# A nanobody against ribosomal protein bL12

A leucine in a short loop between two helices marks the centre of this site on the large ribosomal subunit protein bL12. It has a glutamate on one side and a glycine on the other, with a strand close by. The binder is a nanobody of 126 residues, numbered straight along the chain instead of by an antibody scheme. Every structure and outcome here is computed, and none has been measured.

Target sequence: MSNIESIVEKLSSLTLLQAAELSKRLEEEWGVSAAAPVAVVASAAGESAAAVAEKTEFEVFLEGFDAKKKISVIKEVRAITELGLKEAKDFVESAPKSLKTGVSKDEAEELKKKLEAAGATIILR

Starting nanobody: QVQLVESGGGLVQAGGSLRLSCAASGRTSRIKAMGWFRQAPGKEREIVGAIHWRFGITYYADSVRGRVTISRDYAQNTVYLQMNSLKPEDTAVYYCAAARTAKYLGRGDPSYYDYWGQGTQVTVSS

A model of the two together, with the target as the first chain:
Amino acid sequence: MSNIESIVEKLSSLTLLQAAELSKRLEEEWGVSAAAPVAVVASAAGESAAAVAEKTEFEVFLEGFDAKKKISVIKEVRAITELGLKEAKDFVESAPKSLKTGVSKDEAEELKKKLEAAGATIILR
Amino acid sequence: QVQLVESGGGLVQAGGSLRLSCAASGRTSRIKAMGWFRQAPGKEREIVGAIHWRFGITYYADSVRGRVTISRDYAQNTVYLQMNSLKPEDTAVYYCAAARTAKYLGRGDPSYYDYWGQGTQVTVSS
Repeated sequence: MSNIESIVEKLSSLTLLQAAELSKRLEEEWGVSAAAPVAVVASAAGESAAAVAEKTEFEVFLEGFDAKKKISVIKEVRAITELGLKEAKDFVESAPKSLKTGVSKDEAEELKKKLEAAGATIILR
Repeated sequence: QVQLVESGGGLVQAGGSLRLSCAASGRTSRIKAMGWFRQAPGKEREIVGAIHWRFGITYYADSVRGRVTISRDYAQNTVYLQMNSLKPEDTAVYYCAAARTAKYLGRGDPSYYDYWGQGTQVTVSS
């Protein structure tokens, strides 16, 4: 893999906003017009934004919970997973821990909403 | 009805690795959890581990903790048992099991599982 192809792969992971900021920073450092080199970067930025917009799988990660609401979080985990009380308690007490991987955006956001309302801290990644 | 078919068993040297597969067919939408059990000659069937079907939450028995990994391929209705650092005492018939509830996922009582495979022999030579 050439150095340029490696750089293109890394640039493809950027959001549209990040790619635009990078382009402006490079113009300032190199003292060049964005017109010639930015056509490739703008294309990569477009692809990166499209790739980010096309992300279809998320991880719902239980980072922690409000200690005052531990019982509420356990109840919500039981409702969502259909686990028994002991099993759900053991899972919640194992935080930080992944709850589910390979989840659609809509399902991930729904799980986050339910669990945060119960007192959990959820990271979608 | 749910049918479970194990594969991947065989003879392996101590310290080796083996990957078992269990394919589920039939009314698989009713499956909420799957487990791996084993039974050595003259002993009772014991849990190796289990996995929450929808969420992928896993449980492992203390006797195998750190040496096995359970995973699943949700699209293929298949669960896997990766066993590493195998010992002669791991010699047993390994059974795949499925349950219609995840309520007892962390428990090793075979009566909590509704469907069973025929088993696959794993033999670990010294």

The leucine is target L83, and the binder's H52 in CDR2 and L105 in CDR3 both rest on it. Binder H52 also hydrogen-bonds to the backbone of target T81, and binder K32 in CDR1 forms a salt bridge with target E82. Each variant is built on the best design so far, the baseline, and compared with it.

## CDR2 and CDR3 on either side of the target loop

From what the model says, L105D+R107K likely diminishes binding a great deal. In the baseline, CDR3 lays L105 on target L83 and pairs R107 with target E87, but the variant has no reliable docked structure. A carboxylate is a poor partner for a leucine, and lysine offers fewer hydrogen bonds than arginine, so either substitution could contribute.

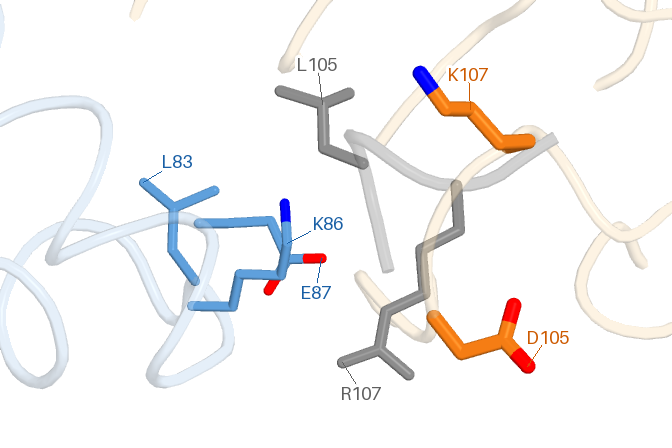
L105D+R107K on the baseline pose near target L83, K86 and E87, with old side chains gray, new ones orange and target residues blue. Throughout, dashed lines are the polar contacts of just the one model drawn; the text counts only contacts that most of the models share.

Relative to the baseline, R54L+F55Y+K103T seems to disfavor complex formation. Binder R54 in CDR2 normally forms a salt bridge with target E107, while its neighbor F55 sits against target I80, T81, L99 and K100. In CDR3, K103 makes a backbone-to-backbone hydrogen bond with target G84. With all three changed, the model cannot place the binder with confidence, and the causes cannot be separated.

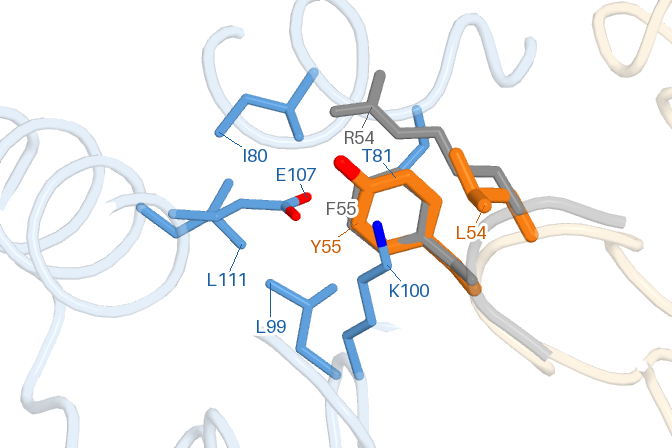
F55Y and R54L beside target I80, T81, L99, K100 and E107.

L105F, evaluated alone, is predicted to hurt binding. The phenylalanine lies on target L83 as the leucine did, and binder R107 even gains some packing against target E87. The contacts do not explain the loss, although a rigid ring may fit here less comfortably than an aliphatic chain.

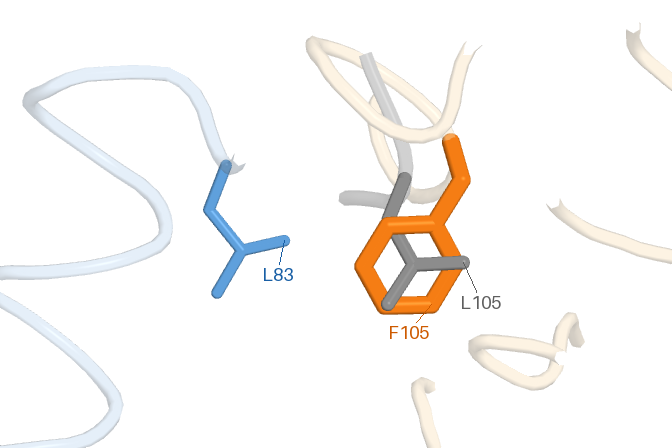
L105F beside target L83, with the old binder laid onto the new pose.

For F55Y+A102G+K103R, the predicted call is much reduced binding. No dependable pose emerges to show what becomes of the packing of binder F55 or the bond from K103 to target G84. Tyrosine brings a hydroxyl to a largely nonpolar patch. Glycine may loosen CDR3 at A102, which only grazes target T81 through G84.

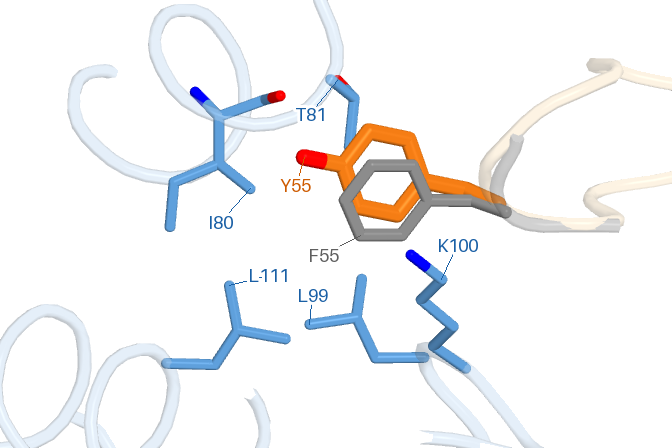
F55Y on the baseline pose among target I80, T81, L99, K100 and L111.

With F55S+G106I, the modelled interface is likely far worse than the baseline's, and the docking is uncertain. Serine is too small and polar to cover target I80 and L99 as phenylalanine does. Isoleucine, meanwhile, puts a branched side chain into CDR3 where a glycine just brushed target E87.

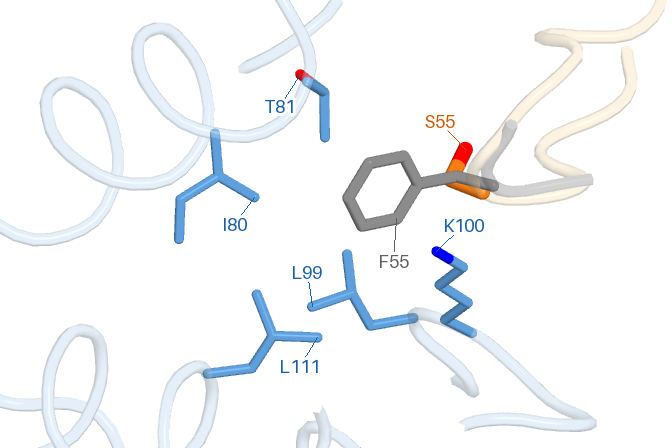
F55S on the baseline pose among target I80, T81, L99, K100 and L111.

Given R107K alone, the binder is expected to engage the target less readily. The positive charge is kept, yet the model no longer settles on a pose. I infer that the salt bridge to target E87 depends on more than charge: arginine reaches farther, and its flat guanidinium group can meet both oxygens of a carboxylate.

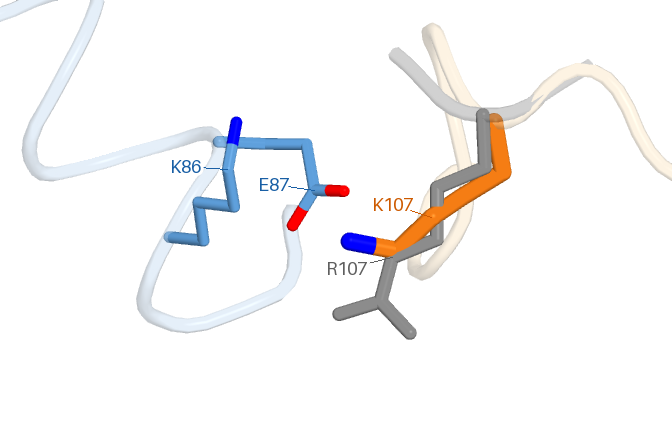
R107K on the baseline pose near target K86 and E87.

The model suggests that K103L+L105A+R107Y weakens binding sharply. These are the CDR3 residues holding target G84, L83 and E87, respectively, and the variant yields no trustworthy complex. A backbone bond could in principle survive K103L, but alanine offers little surface to target L83 and tyrosine cannot form a salt bridge.

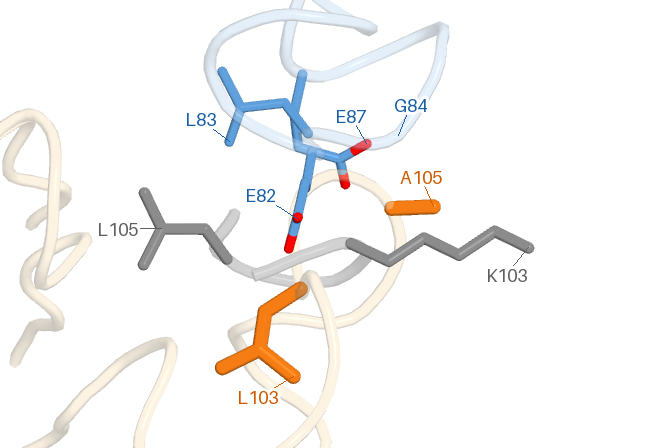
K103L and L105A on the baseline pose near target E82, L83, G84 and E87.

## The CDR2 tip and the target strand

Against the baseline, R54F appears to make the complex less favorable. The binder's arginine has mixed surroundings, paired with target E107 but close to the like charge of target K100. Phenylalanine removes both attraction and repulsion, and leaves the pose unresolved. This charged corner probably suits a long polar side chain better than an aromatic one.

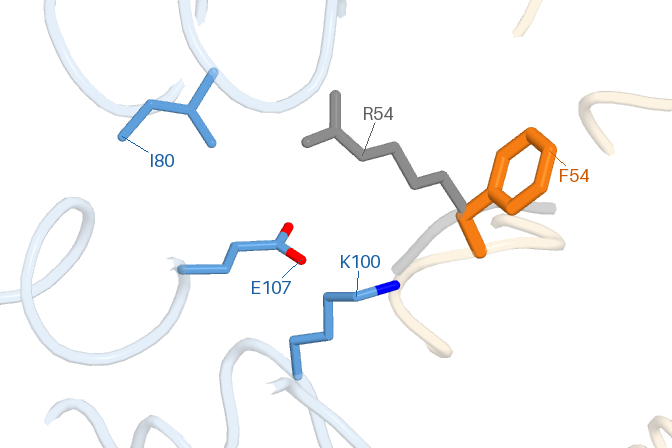
R54F beside target I80, K100 and E107.

G56D, assessed on its own, is predicted to help binding. The glycine had no lasting contact, whereas the aspartate makes a backbone-to-backbone hydrogen bond with target L99, packs against target K100, and hydrogen-bonds to both the backbone and side chain of target T101. Binder I57 also comes to rest on target T81.

A short carboxylate is a good acceptor for backbone amides and threonine hydroxyls, and the neighboring lysine should make its charge welcome. The substitution seems to fasten CDR2 to the strand, and this variant becomes the baseline.

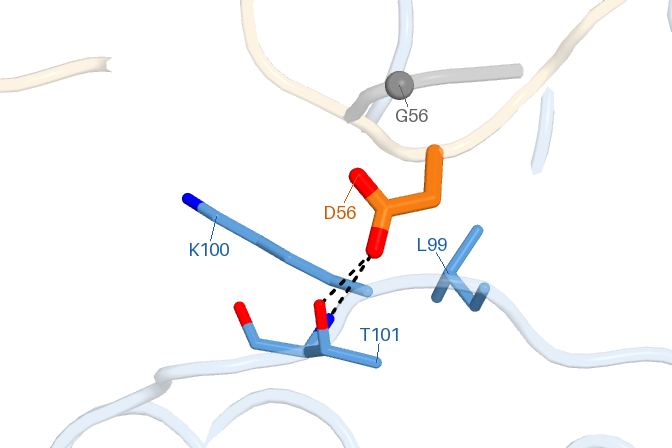
G56D beside target L99, K100 and T101.

## The target loop and the patch beside the strand

Next is A102G+L105I+R107L, for which the prediction is reduced binding. The binder shifts on the target. Its I105 now packs on target E82 and makes backbone bonds with E82 and G84, while its L107 moves onto target L83. Binder Y104 gains packing against target R78, E82 and L83.

In exchange, the salt bridge to target E87 and the bond from binder K103 to target G84 are lost, and position 102 loses its light touch. The new contacts apparently do not make up for the original arrangement.

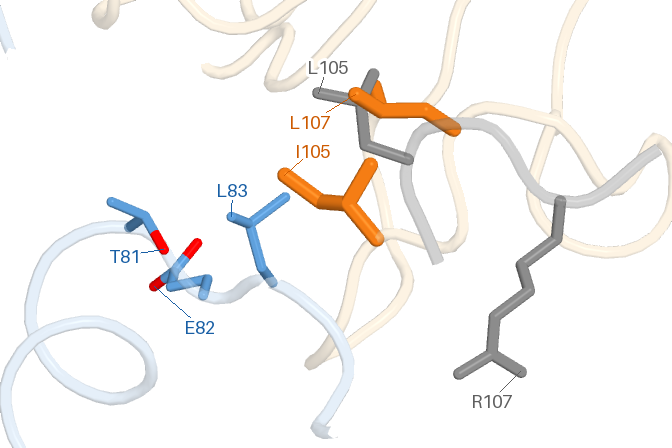
L105I and R107L near target T81, E82 and L83, with the old binder laid onto the new pose.

M34F+F55M+K103R gives a computed interface that is likely much poorer than the baseline's. Binder position 34 in CDR1 makes no steady target contact before or after. M55 touches the same target residues as F55, and R103 keeps the backbone bond to target G84, though it approaches the like charge of target R78.

So little changes that the contacts hardly account for the size of the drop. Methionine may fill the patch less well than a ring, or the bulkier F34 may disturb the nanobody's own packing.

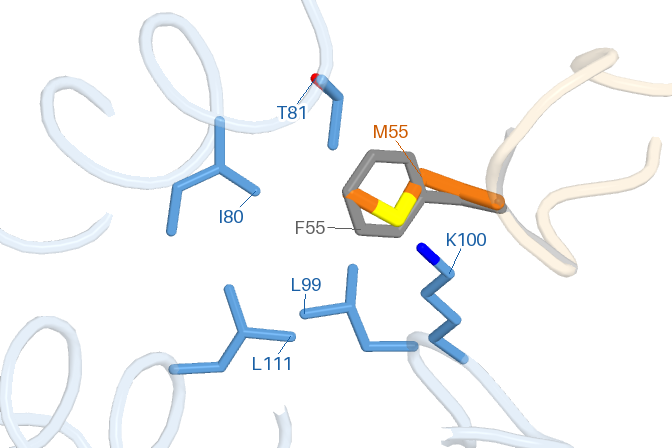
F55M among target I80, T81, L99, K100 and L111.

Carrying F55G+D56G, the binder is predicted to bind far less readily, and no convincing pose remains. The pair removes the ring that covers target I80 and L99 along with the carboxylate that holds target T101. Two adjacent glycines probably also leave the CDR2 tip floppy.

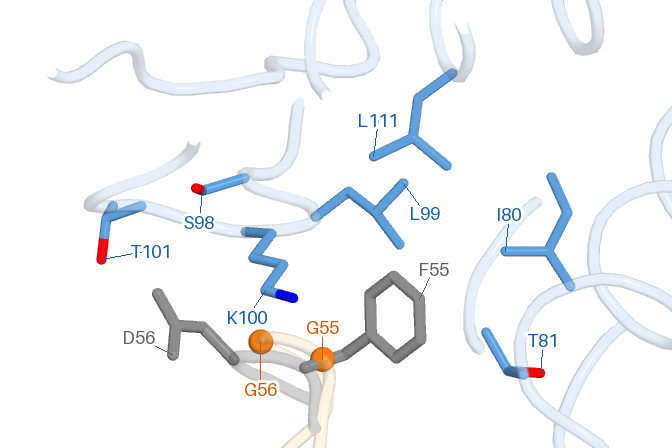
F55G+D56G on the baseline pose near target I80, T81, L99, K100 and T101.

## The helical glutamate and the strand

According to the model, K103R+G106S+D109E likely enhances binding. In CDR3, S106 replaces a glycine that had no steady contact. It packs against target E87 and hydrogen-bonds to it through both its backbone and its side chain. Binder Y59 also gains packing on that glutamate, while binder I57 loses its contact with target T81.

Binder R103 keeps the bond to target G84, again near target R78, and position 109 makes no steady contact in either form. A small hydroxyl donor suits a carboxylate, so the serine is the plausible source of the gain, but it is never tested alone. All three substitutions pass into the baseline.

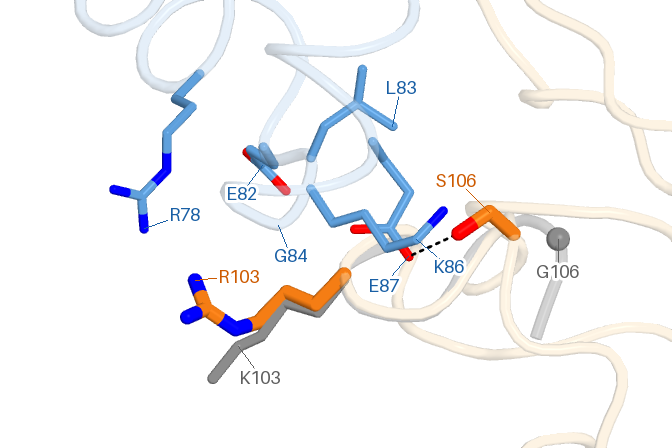
K103R and G106S near target R78, L83, G84, K86 and E87, with the old binder laid onto the new pose.

Compared with that baseline, D56G+Y104F+S106G seems to disfavor the complex strongly. Binder G56 gives up the hold on target L99, K100 and T101, and G106 merely skims target E87. Position 104 skims that glutamate with or without its hydroxyl. Losing two sets of hydrogen bonds is the natural explanation, though their shares are unknown.

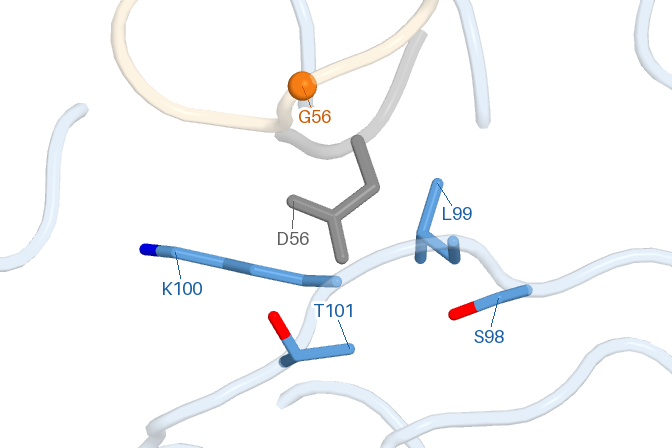
D56G beside target S98, L99, K100 and T101.

## CDR1 and the hydrophobic contacts

On evaluation, R27L+F55G is predicted to hurt binding badly, and the model finds no secure placement. Binder R27 in CDR1 has no steady target contact, so suspicion falls on the loss of the F55 ring from target I80, T81, L99 and K100. D56 is present this time and is not enough to preserve the pose.

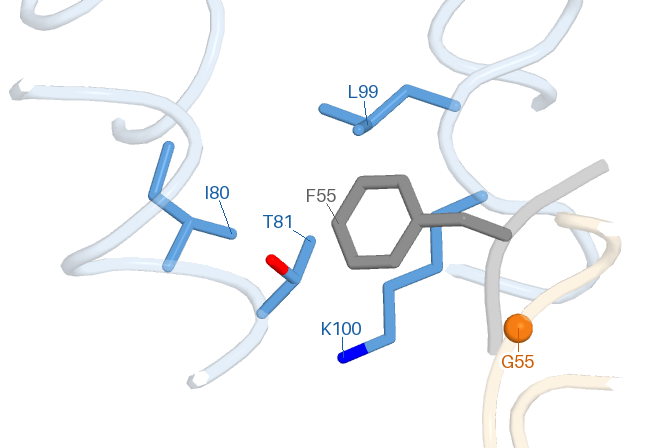
F55G beside target I80, T81, L99 and K100.

For S29F+L105M, the predicted call is enhanced binding. Binder position 29 in CDR1 has no steady contact as either residue, and M105 lies on target L83 just as the leucine did. A flexible, unbranched methionine may mould to that surface better than leucine or phenylalanine, but an indirect effect of F29 is also possible. The contacts do not decide it, and both substitutions join the baseline.

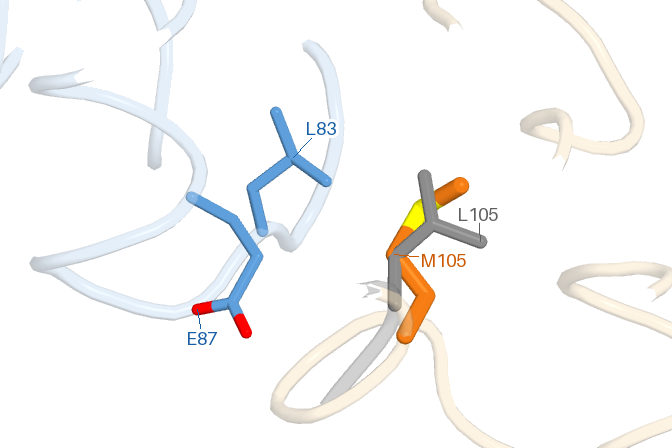
L105M beside target L83 and E87.

With F55L+Y59F+S106I, the predicted interface is likely far worse than the baseline's, and it has no well-defined pose. Leucine offers less surface than binder F55, whose patch now includes target L111. The other two substitutions remove the hydroxyls of binder Y59 and S106, residues that both hydrogen-bond to target E87. Staying hydrophobic at one site while turning nonpolar at the other evidently does not suffice.

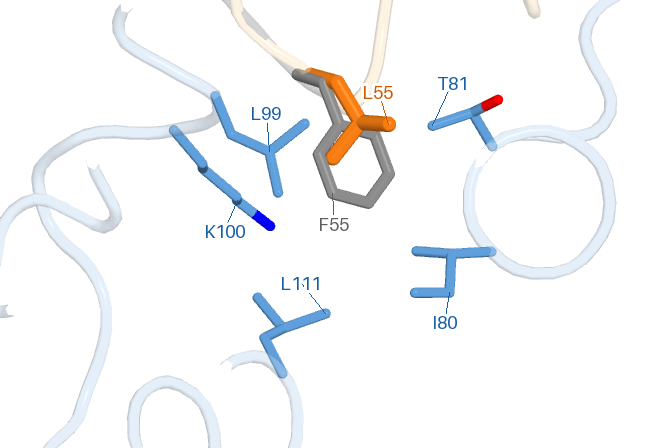
F55L on the baseline pose among target I80, T81, L99, K100 and L111.

## What this surface of bL12 wants

The best design carries S29F+G56D+K103R+L105M+G106S+D109E. It is predicted to bind far better than the starting nanobody, with a confidently modelled interface.

Final nanobody: QVQLVESGGGLVQAGGSLRLSCAASGRTFRIKAMGWFRQAPGKEREIVGAIHWRFDITYYADSVRGRVTISRDYAQNTVYLQMNSLKPEDTAVYYCAAARTARYMSRGEPSYYDYWGQGTQVTVSS

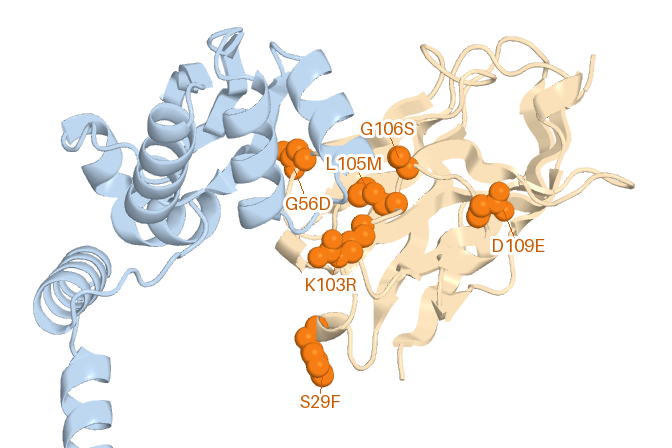
The whole final complex, with the target pale blue, the binder pale orange and side chains that differ from the start as orange spheres.

In CDR2, the predictions favor phenylalanine at 55, against target I80, T81, L99, K100 and L111, and aspartate at 56, bonded to the strand at target L99 and T101. G56D is the only gain traced to a single substitution. Every variant that replaces F55 fares worse, though each carries other changes too. Arginine is preferred to phenylalanine at 54, even though the final model shows it bonding through its backbone to target K100 and no longer paired with target E107.

Around the target loop, the favored design covers L83 with the binder's H52, I57 and a flexible aliphatic residue at 105, and pairs binder K32 with target E82. Binder position 103 holds target G84 through its backbone, as either lysine or arginine. Target E87 is best served by polar partners: arginine at 107, a small serine at 106 and tyrosine at 59.

The predictions argue against shortening R107 to lysine, placing a phenylalanine at 54 or 105, and returning 56 to glycine. Less directly, they discourage giving up the F55 ring or surrounding target E87 with nonpolar side chains.